The target was a Colicin E3-like ribonuclease domain-containing protein from Clostridia.

Target sequence (possibly a single domain): MRLKIRRNKHLIPYSPPSFLEDCFILSKRIEGKKTWKSRDGKRLYQWDSQHGDVEIYSAKNGVHLGSADKITGRTIKPAVKGRKLSDV

Starting nanobody, numbered sequentially rather than by an antibody scheme: QVQLQESGGGLVEAGGSLRLSCLGSGLTVSNANMGWFRQAPGKEREFVASISRRDGSTNYADSVKGRFTISRDNAKNTVYLQMSSLKPEDTAVYYCAGSVRYRAEVWGQGTQVTVSS

Here is the predicted structure of the unmutated complex.
Amino acid sequence: MRLKIRRNKHLIPYSPPSFLEDCFILSKRIEGKKTWKSRDGKRLYQWDSQHGDVEIYSAKNGVHLGSADKITGRTIKPAVKGRKLSDV
Amino acid sequence: QVQLQESGGGLVEAGGSLRLSCLGSGLTVSNANMGWFRQAPGKEREFVASISRRDGSTNYADSVKGRFTISRDNAKNTVYLQMSSLKPEDTAVYYCAGSVRYRAEVWGQGTQVTVSS
Repeated sequence: MRLKIRRNKHLIPYSPPSFLEDCFILSKRIEGKKTWKSRDGKRLYQWDSQHGDVEIYSAKNGVHLGSADKITGRTIKPAVKGRKLSDV
Repeated sequence: QVQLQESGGGLVEAGGSLRLSCLGSGLTVSNANMGWFRQAPGKEREFVASISRRDGSTNYADSVKGRFTISRDNAKNTVYLQMSSLKPEDTAVYYCAGSVRYRAEVWGQGTQVTVSS
């Protein structure tokens, strides 16, 4: 009997196409992750390799605002209470 | 290698106008998302305006809508910020930033704008 191959978590790499292609790419990493900034400067984005979508944070204070669809940028998940980027 | 150089800052009276320029070197401005940001003394840097690499669409901070216009001249490889109806709260160092597809943003060194009452 063959044992099931043990894996770490399933990770979904970022790949275009994406609304992120119309965003700024920050020169610094925030919490070790590549970070985009919206063209209006109000949002920060990071790729969520667990779910294959884009985490949305306030550029002002780092508070989580939900998750966006990779292609369209529309919010598809609500904010998670207490989730925040530090050092924004 | 890649540089952005701002110019056109200075002292201007409230209600006046000023045009800032951002010259690209080693970067083609039409191939980058380009933006203007500003930082007033004792404040965080804030977004002012952007122009999209894809279709030239623009975005503005609410505080400058109707008063500022971002544009670009591809032949001169230059992005502009036309500022009008200037107010003392527009006083800041203005920075140009550009982000080509897949590359981290590049910043200029800034140009001071001072609006006197």

All structures and changes in binding were computational predictions, and none was measured in the laboratory.

## Candidate 1: S52G

S52G removed the side chain of the binder's CDR2 residue Ser52, which rested against target Arg39. The substitution was predicted to stabilize the complex and was carried forward. Gly52 only grazed Arg39, while binder Asn33 lost its hydrogen bond to the target's Asp22 backbone and binder Asp62 its salt bridge with target Lys42. These losses did not explain the gain, although glycine may have let the loop settle more comfortably.

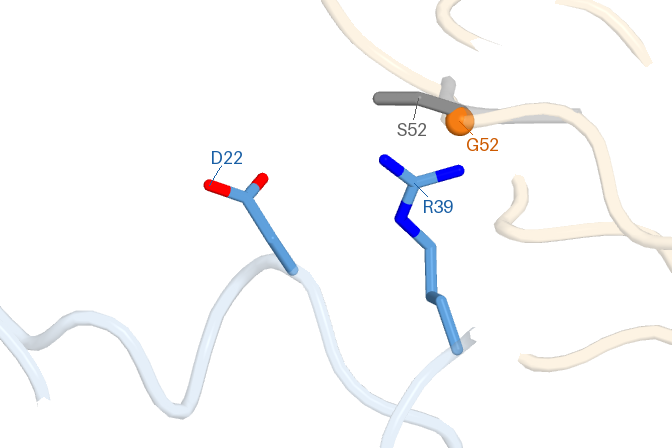
S52G near target Asp22 and Arg39, with the old side chain gray, the new residue orange and target residues blue. In every panel, a dashed line is a polar contact in that particular model; the text counts only contacts that most of the models share.

## Candidate 2: A97G and V100F

A97G and V100F altered CDR3 residues that only brushed target Phe24 and Ile25, respectively. Together they were expected to make little difference, and the running best was retained. Both new residues remained marginal to the interface, which probably accounted for the tolerance, though binder Tyr102 lost its packing against target Pro16.

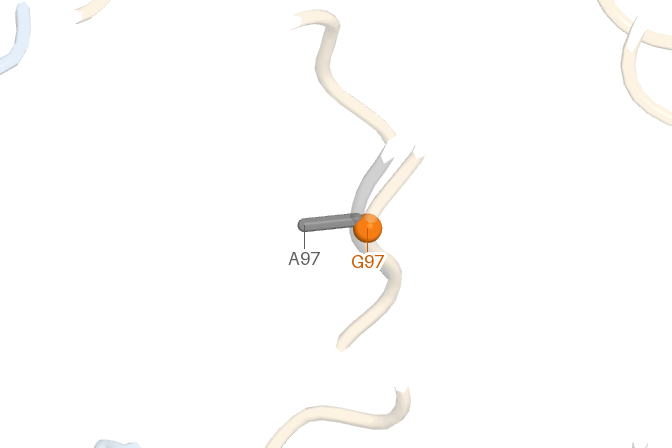
A97G, with no target residue close enough to be drawn.

## Candidate 3: A104D

In CDR3, A104D placed a carboxylate where alanine had packed against target Ser27. Severe destabilization was predicted, and the candidate was discarded. No reliable binding geometry emerged, but the site may have lacked room for a larger side chain.

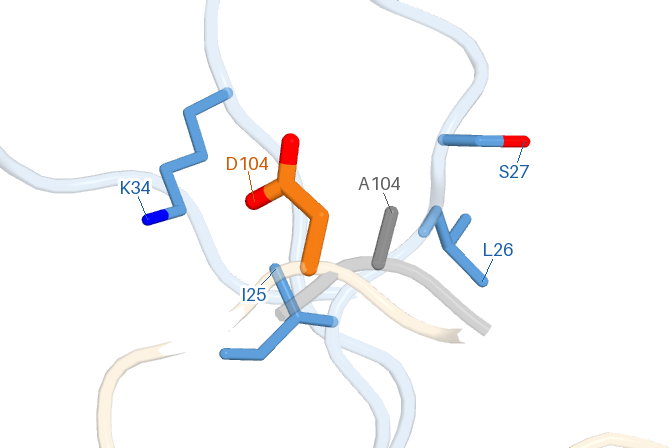
A104D with target Ile25, Leu26, Ser27 and Lys34.

## Candidate 4: S57T

S57T added a methyl group to CDR2 Ser57, which hydrogen-bonded to target Arg39 through both backbone and side chain. This substitution was expected to hurt, so serine stayed. Thr57 kept only the backbone bond, suggesting that branching turned its hydroxyl away from the arginine.

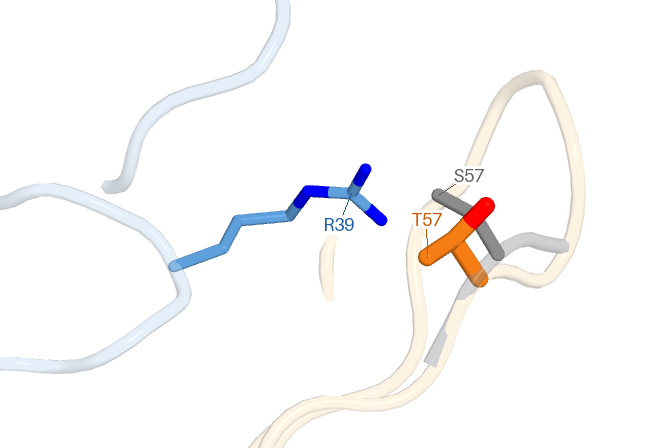
S57T beside target Arg39.

## Candidate 5: R53W

R53W exchanged a CDR2 arginine, hydrogen-bonded to the backbone of target Glu21, for tryptophan. It was predicted to stabilize the complex greatly and entered the running best. Trp53 bonded to the same backbone, so the contacts offered no explanation. One possibility was that the rigid indole covered this surface at less conformational cost than the flexible arginine.

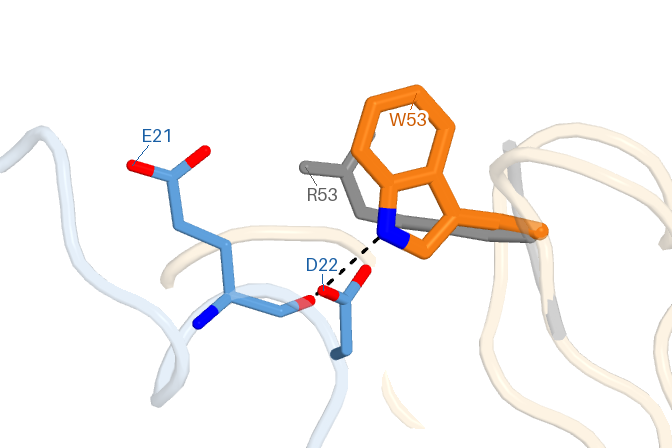
R53W beside target Glu21 and Asp22.

## Candidate 6: N33M

N33M replaced CDR1 Asn33, which by then hydrogen-bonded to the target backbone at Glu21 and Cys23 and lay against Asp22, Phe24 and Arg39. Methionine was expected to hurt badly and was rejected. The complex could not be modelled with confidence, plausibly because a thioether cannot reproduce the hydrogen bonding of an amide.

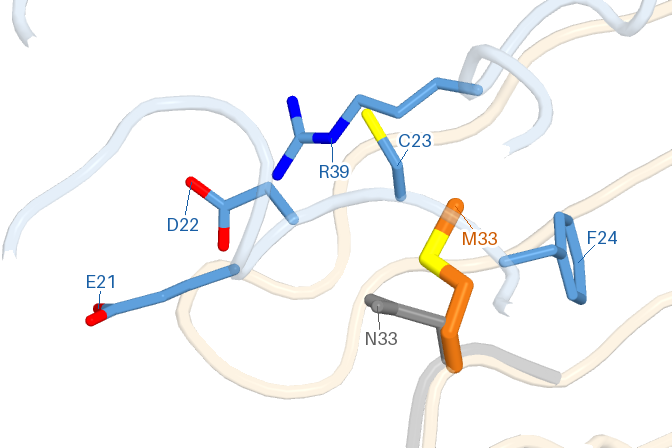
N33M among target Glu21, Asp22, Cys23, Phe24 and Arg39.

## Candidate 7: A104L

A104L put a larger hydrophobic residue in place of the CDR3 alanine adjoining target Ser27. The prediction was a strongly destabilized complex, and alanine was retained. Leu104 made only glancing contact with target Ile25, Leu26 and Ser27, although binder Trp53 gained a hydrogen bond to target Asp22. Since aspartate had also fared poorly here, size seemed a likelier cause than charge.

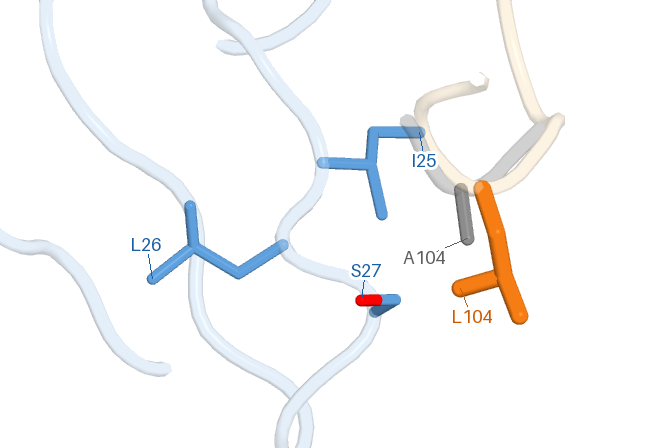
A104L alongside target Ile25, Leu26 and Ser27.

## Candidate 8: R101Y

R101Y removed the charge of CDR3 Arg101, the salt-bridge partner of target Glu21. Predicted to destabilize the complex, it was not adopted. Tyr101 merely packed against Glu21, and its neighbour Tyr102 no longer packed against target Pro16. The new ring apparently disturbed the loop without compensating for the lost interactions.

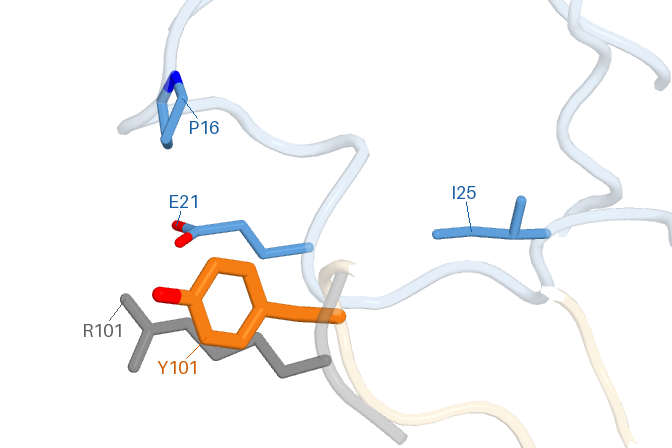
R101Y with target Pro16, Glu21 and Ile25.

## Candidate 9: S57Q

S57Q lengthened the CDR2 serine whose hydroxyl and backbone both engaged target Arg39. It was expected to hurt considerably, leaving the running best unchanged. Gln57, like threonine, preserved only the backbone bond. Binder Asp55 gained a salt bridge with Arg39, but binder Asn33 and Phe37 lost their packing against target Arg39 and Phe24, respectively. This wider rearrangement may explain the heavier penalty.

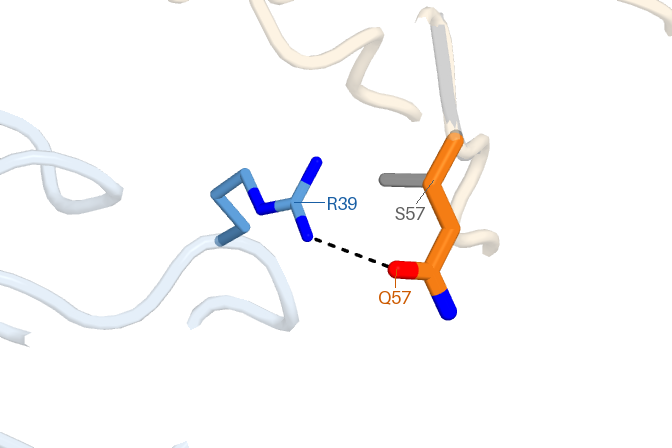
S57Q beside target Arg39.

## Candidate 10: S99G

S99G stripped the side chain from CDR3 Ser99, which lay against target Phe24 and hydrogen-bonded to the Ile25 backbone. The substitution was predicted to destabilize the complex and was dropped. Gly99 had no persistent contact with the target, a loss that a new hydrogen bond between binder Trp53 and target Asp22 apparently could not offset.

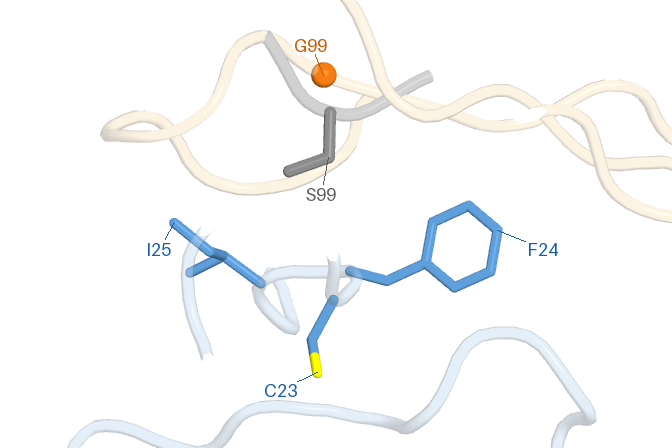
S99G near target Cys23, Phe24 and Ile25.

## Candidate 11: R101P and Y102N

R101P and Y102N changed adjacent CDR3 residues: Arg101 formed a salt bridge with target Glu21, and Tyr102 leaned on target Pro16. The pair was expected to help, and both joined S52G and R53W in the running best. Pro101 packed against Glu21, while Asn102 touched Pro16 and both packed and hydrogen-bonded with Glu21. Binder Trp53 also gained a hydrogen bond to target Asp22. A stiffer loop presenting a neutral donor may have made up for the salt bridge, but neither substitution could be credited alone.

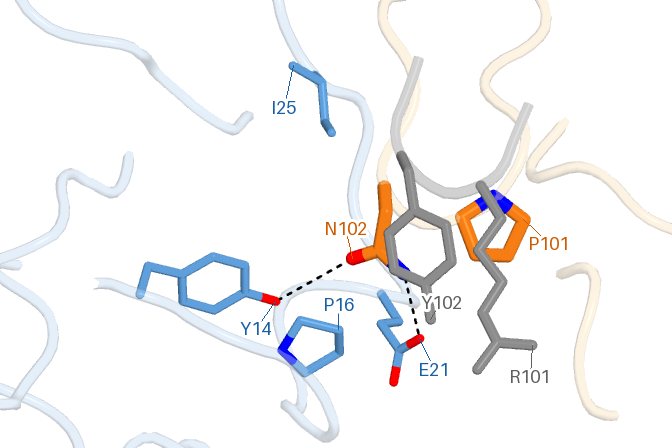
R101P and Y102N with target Tyr14, Pro16, Glu21 and Ile25.

## Candidate 12: N33I

N33I introduced a branched hydrocarbon at the CDR1 asparagine that bonded to the target backbone at Glu21 and Cys23. A large destabilization was predicted, so asparagine remained. Ile33 packed against target Cys23, Phe24 and Arg39 without those hydrogen bonds. Binder Ser50 lost its packing against Arg39, and binder Trp53 and Asn59 their hydrogen bonds to target Asp22 and Arg39, respectively. New contacts, a salt bridge from binder Arg54 to target Glu21 and packing of binder Ala104 against target Ser27, did not compensate. As with methionine, hydrophobic bulk seemed a poor replacement for the amide.

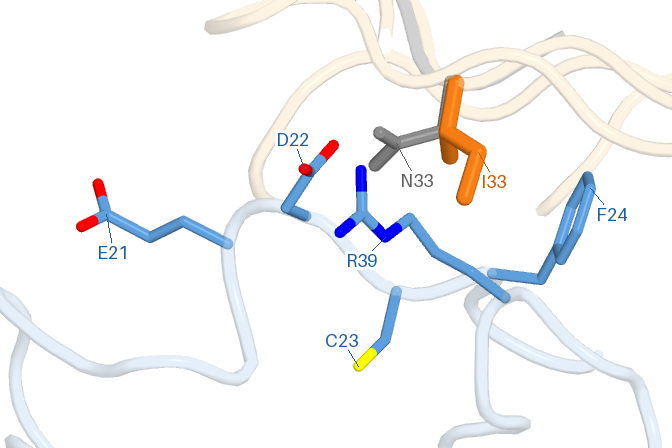
N33I among target Glu21, Asp22, Cys23, Phe24 and Arg39.

## Candidate 13: T58Y and S99M

T58Y enlarged a CDR2 residue that scarcely reached target Arg39, while S99M replaced the CDR3 serine contacting target Phe24 and the Ile25 backbone. The combination was expected to hurt severely and was set aside. It yielded no dependable model of the complex. Loss of the serine hydroxyl was a plausible cause, given the glycine result, but Tyr58 may also have contributed.

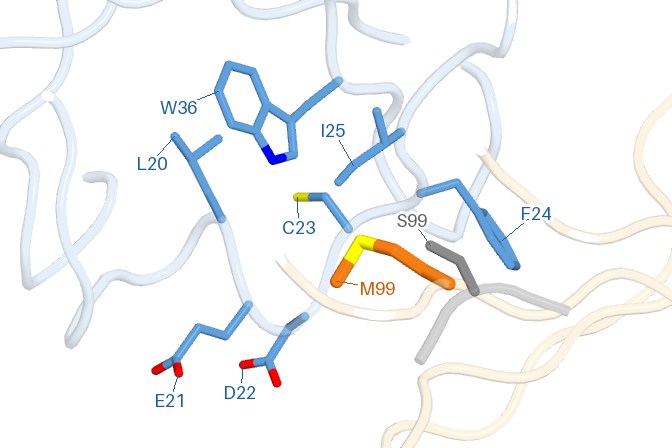
S99M with surrounding target residues, including Cys23, Phe24, Ile25 and Trp36.

## Candidate 14: S50F and R54A

S50F and R54A both fell in CDR2. Ser50 sat against target Phe24 and Arg39 and hydrogen-bonded to the latter's backbone, while Arg54 formed a salt bridge with target Asp22. Together the substitutions were predicted to destabilize the complex sharply, and neither was kept. The binder could not be placed reliably, which may have reflected crowding by phenylalanine, the removal of polar partners, or both.

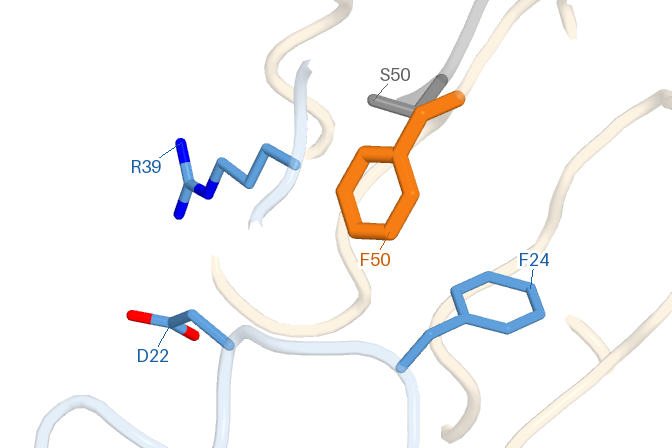
S50F near target Asp22, Phe24 and Arg39.

## Candidate 15: I51T and R54M

Also in CDR2, I51T altered a residue at the fringe of target Arg39, and R54M removed the positive charge paired with target Asp22. This candidate was expected to hurt greatly, and the running best stood. Its binding geometry was uncertain. The loss of Arg54, shared with the previous candidate, pointed to the salt bridge, although that change was never isolated and Thr51 could have disturbed the nanobody's own packing.

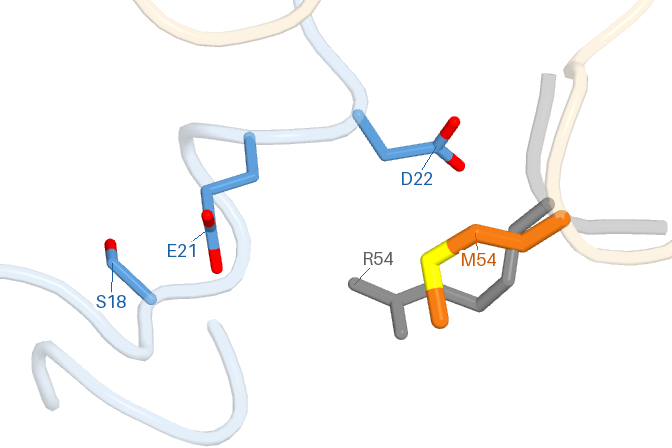
R54M with target Ser18, Glu21 and Asp22.

## Candidate 16: S99V

S99V put valine in place of the CDR3 serine that touched target Phe24 and bonded to the Ile25 backbone. Strong destabilization was predicted, and the substitution was rejected. No trustworthy arrangement was obtained. Like glycine and methionine, valine lacked the hydroxyl, and its branched bulk may explain why it fared worse than glycine.

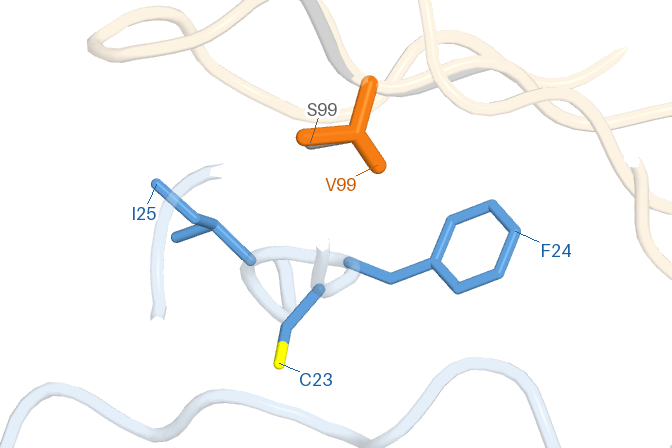
S99V laid onto the earlier design's pose, with target Cys23, Phe24 and Ile25.

## The resulting design

The best design overall carried S52G, R53W, R101P and Y102N. Its interface was modelled with confidence, and the substitutions together were predicted to stabilize the complex greatly relative to the start.

Final sequence: QVQLQESGGGLVEAGGSLRLSCLGSGLTVSNANMGWFRQAPGKEREFVASIGWRDGSTNYADSVKGRFTISRDNAKNTVYLQMSSLKPEDTAVYYCAGSVPNRAEVWGQGTQVTVSS

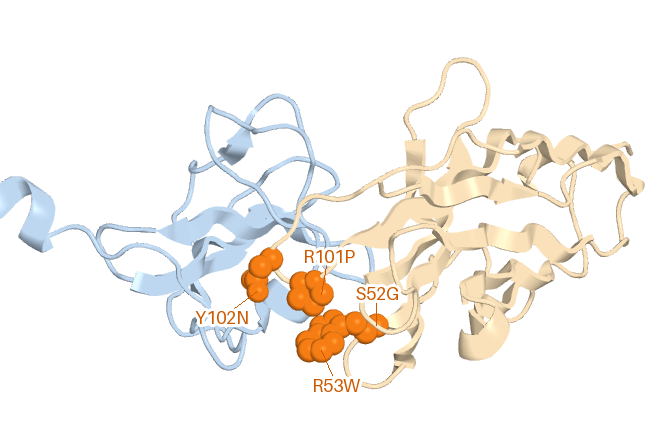
The final complex, with the target pale blue, the binder pale orange and side chains that differ from the start as orange spheres.

The predictions favored a binder that surrounded target Phe24 and Arg39 with compact polar residues. Binder Asn33, Ser50 and Ser99 combined packing with hydrogen bonds to the target backbone, while Ser57 and Asn59 hydrogen-bonded to Arg39. Framework Phe37 and Phe47 supplied aromatic packing, and binder Glu105 paired with the backbone of target Ile25. Near the target's acidic Glu21 and Asp22, the preferred binder had tryptophan at 53, preceded by glycine at 52, together with the Pro101 and Asn102 pair and probably a positive charge at 54.

The changes to avoid, according to the same predictions, were hydrophobic replacements at binder position 33, loss of the hydroxyl at 99, branching or lengthening at 57, enlargement of Ala104 and tyrosine at 101. Bulk at 50 and removal of Arg54 also appeared unfavorable, although that evidence came only from paired substitutions.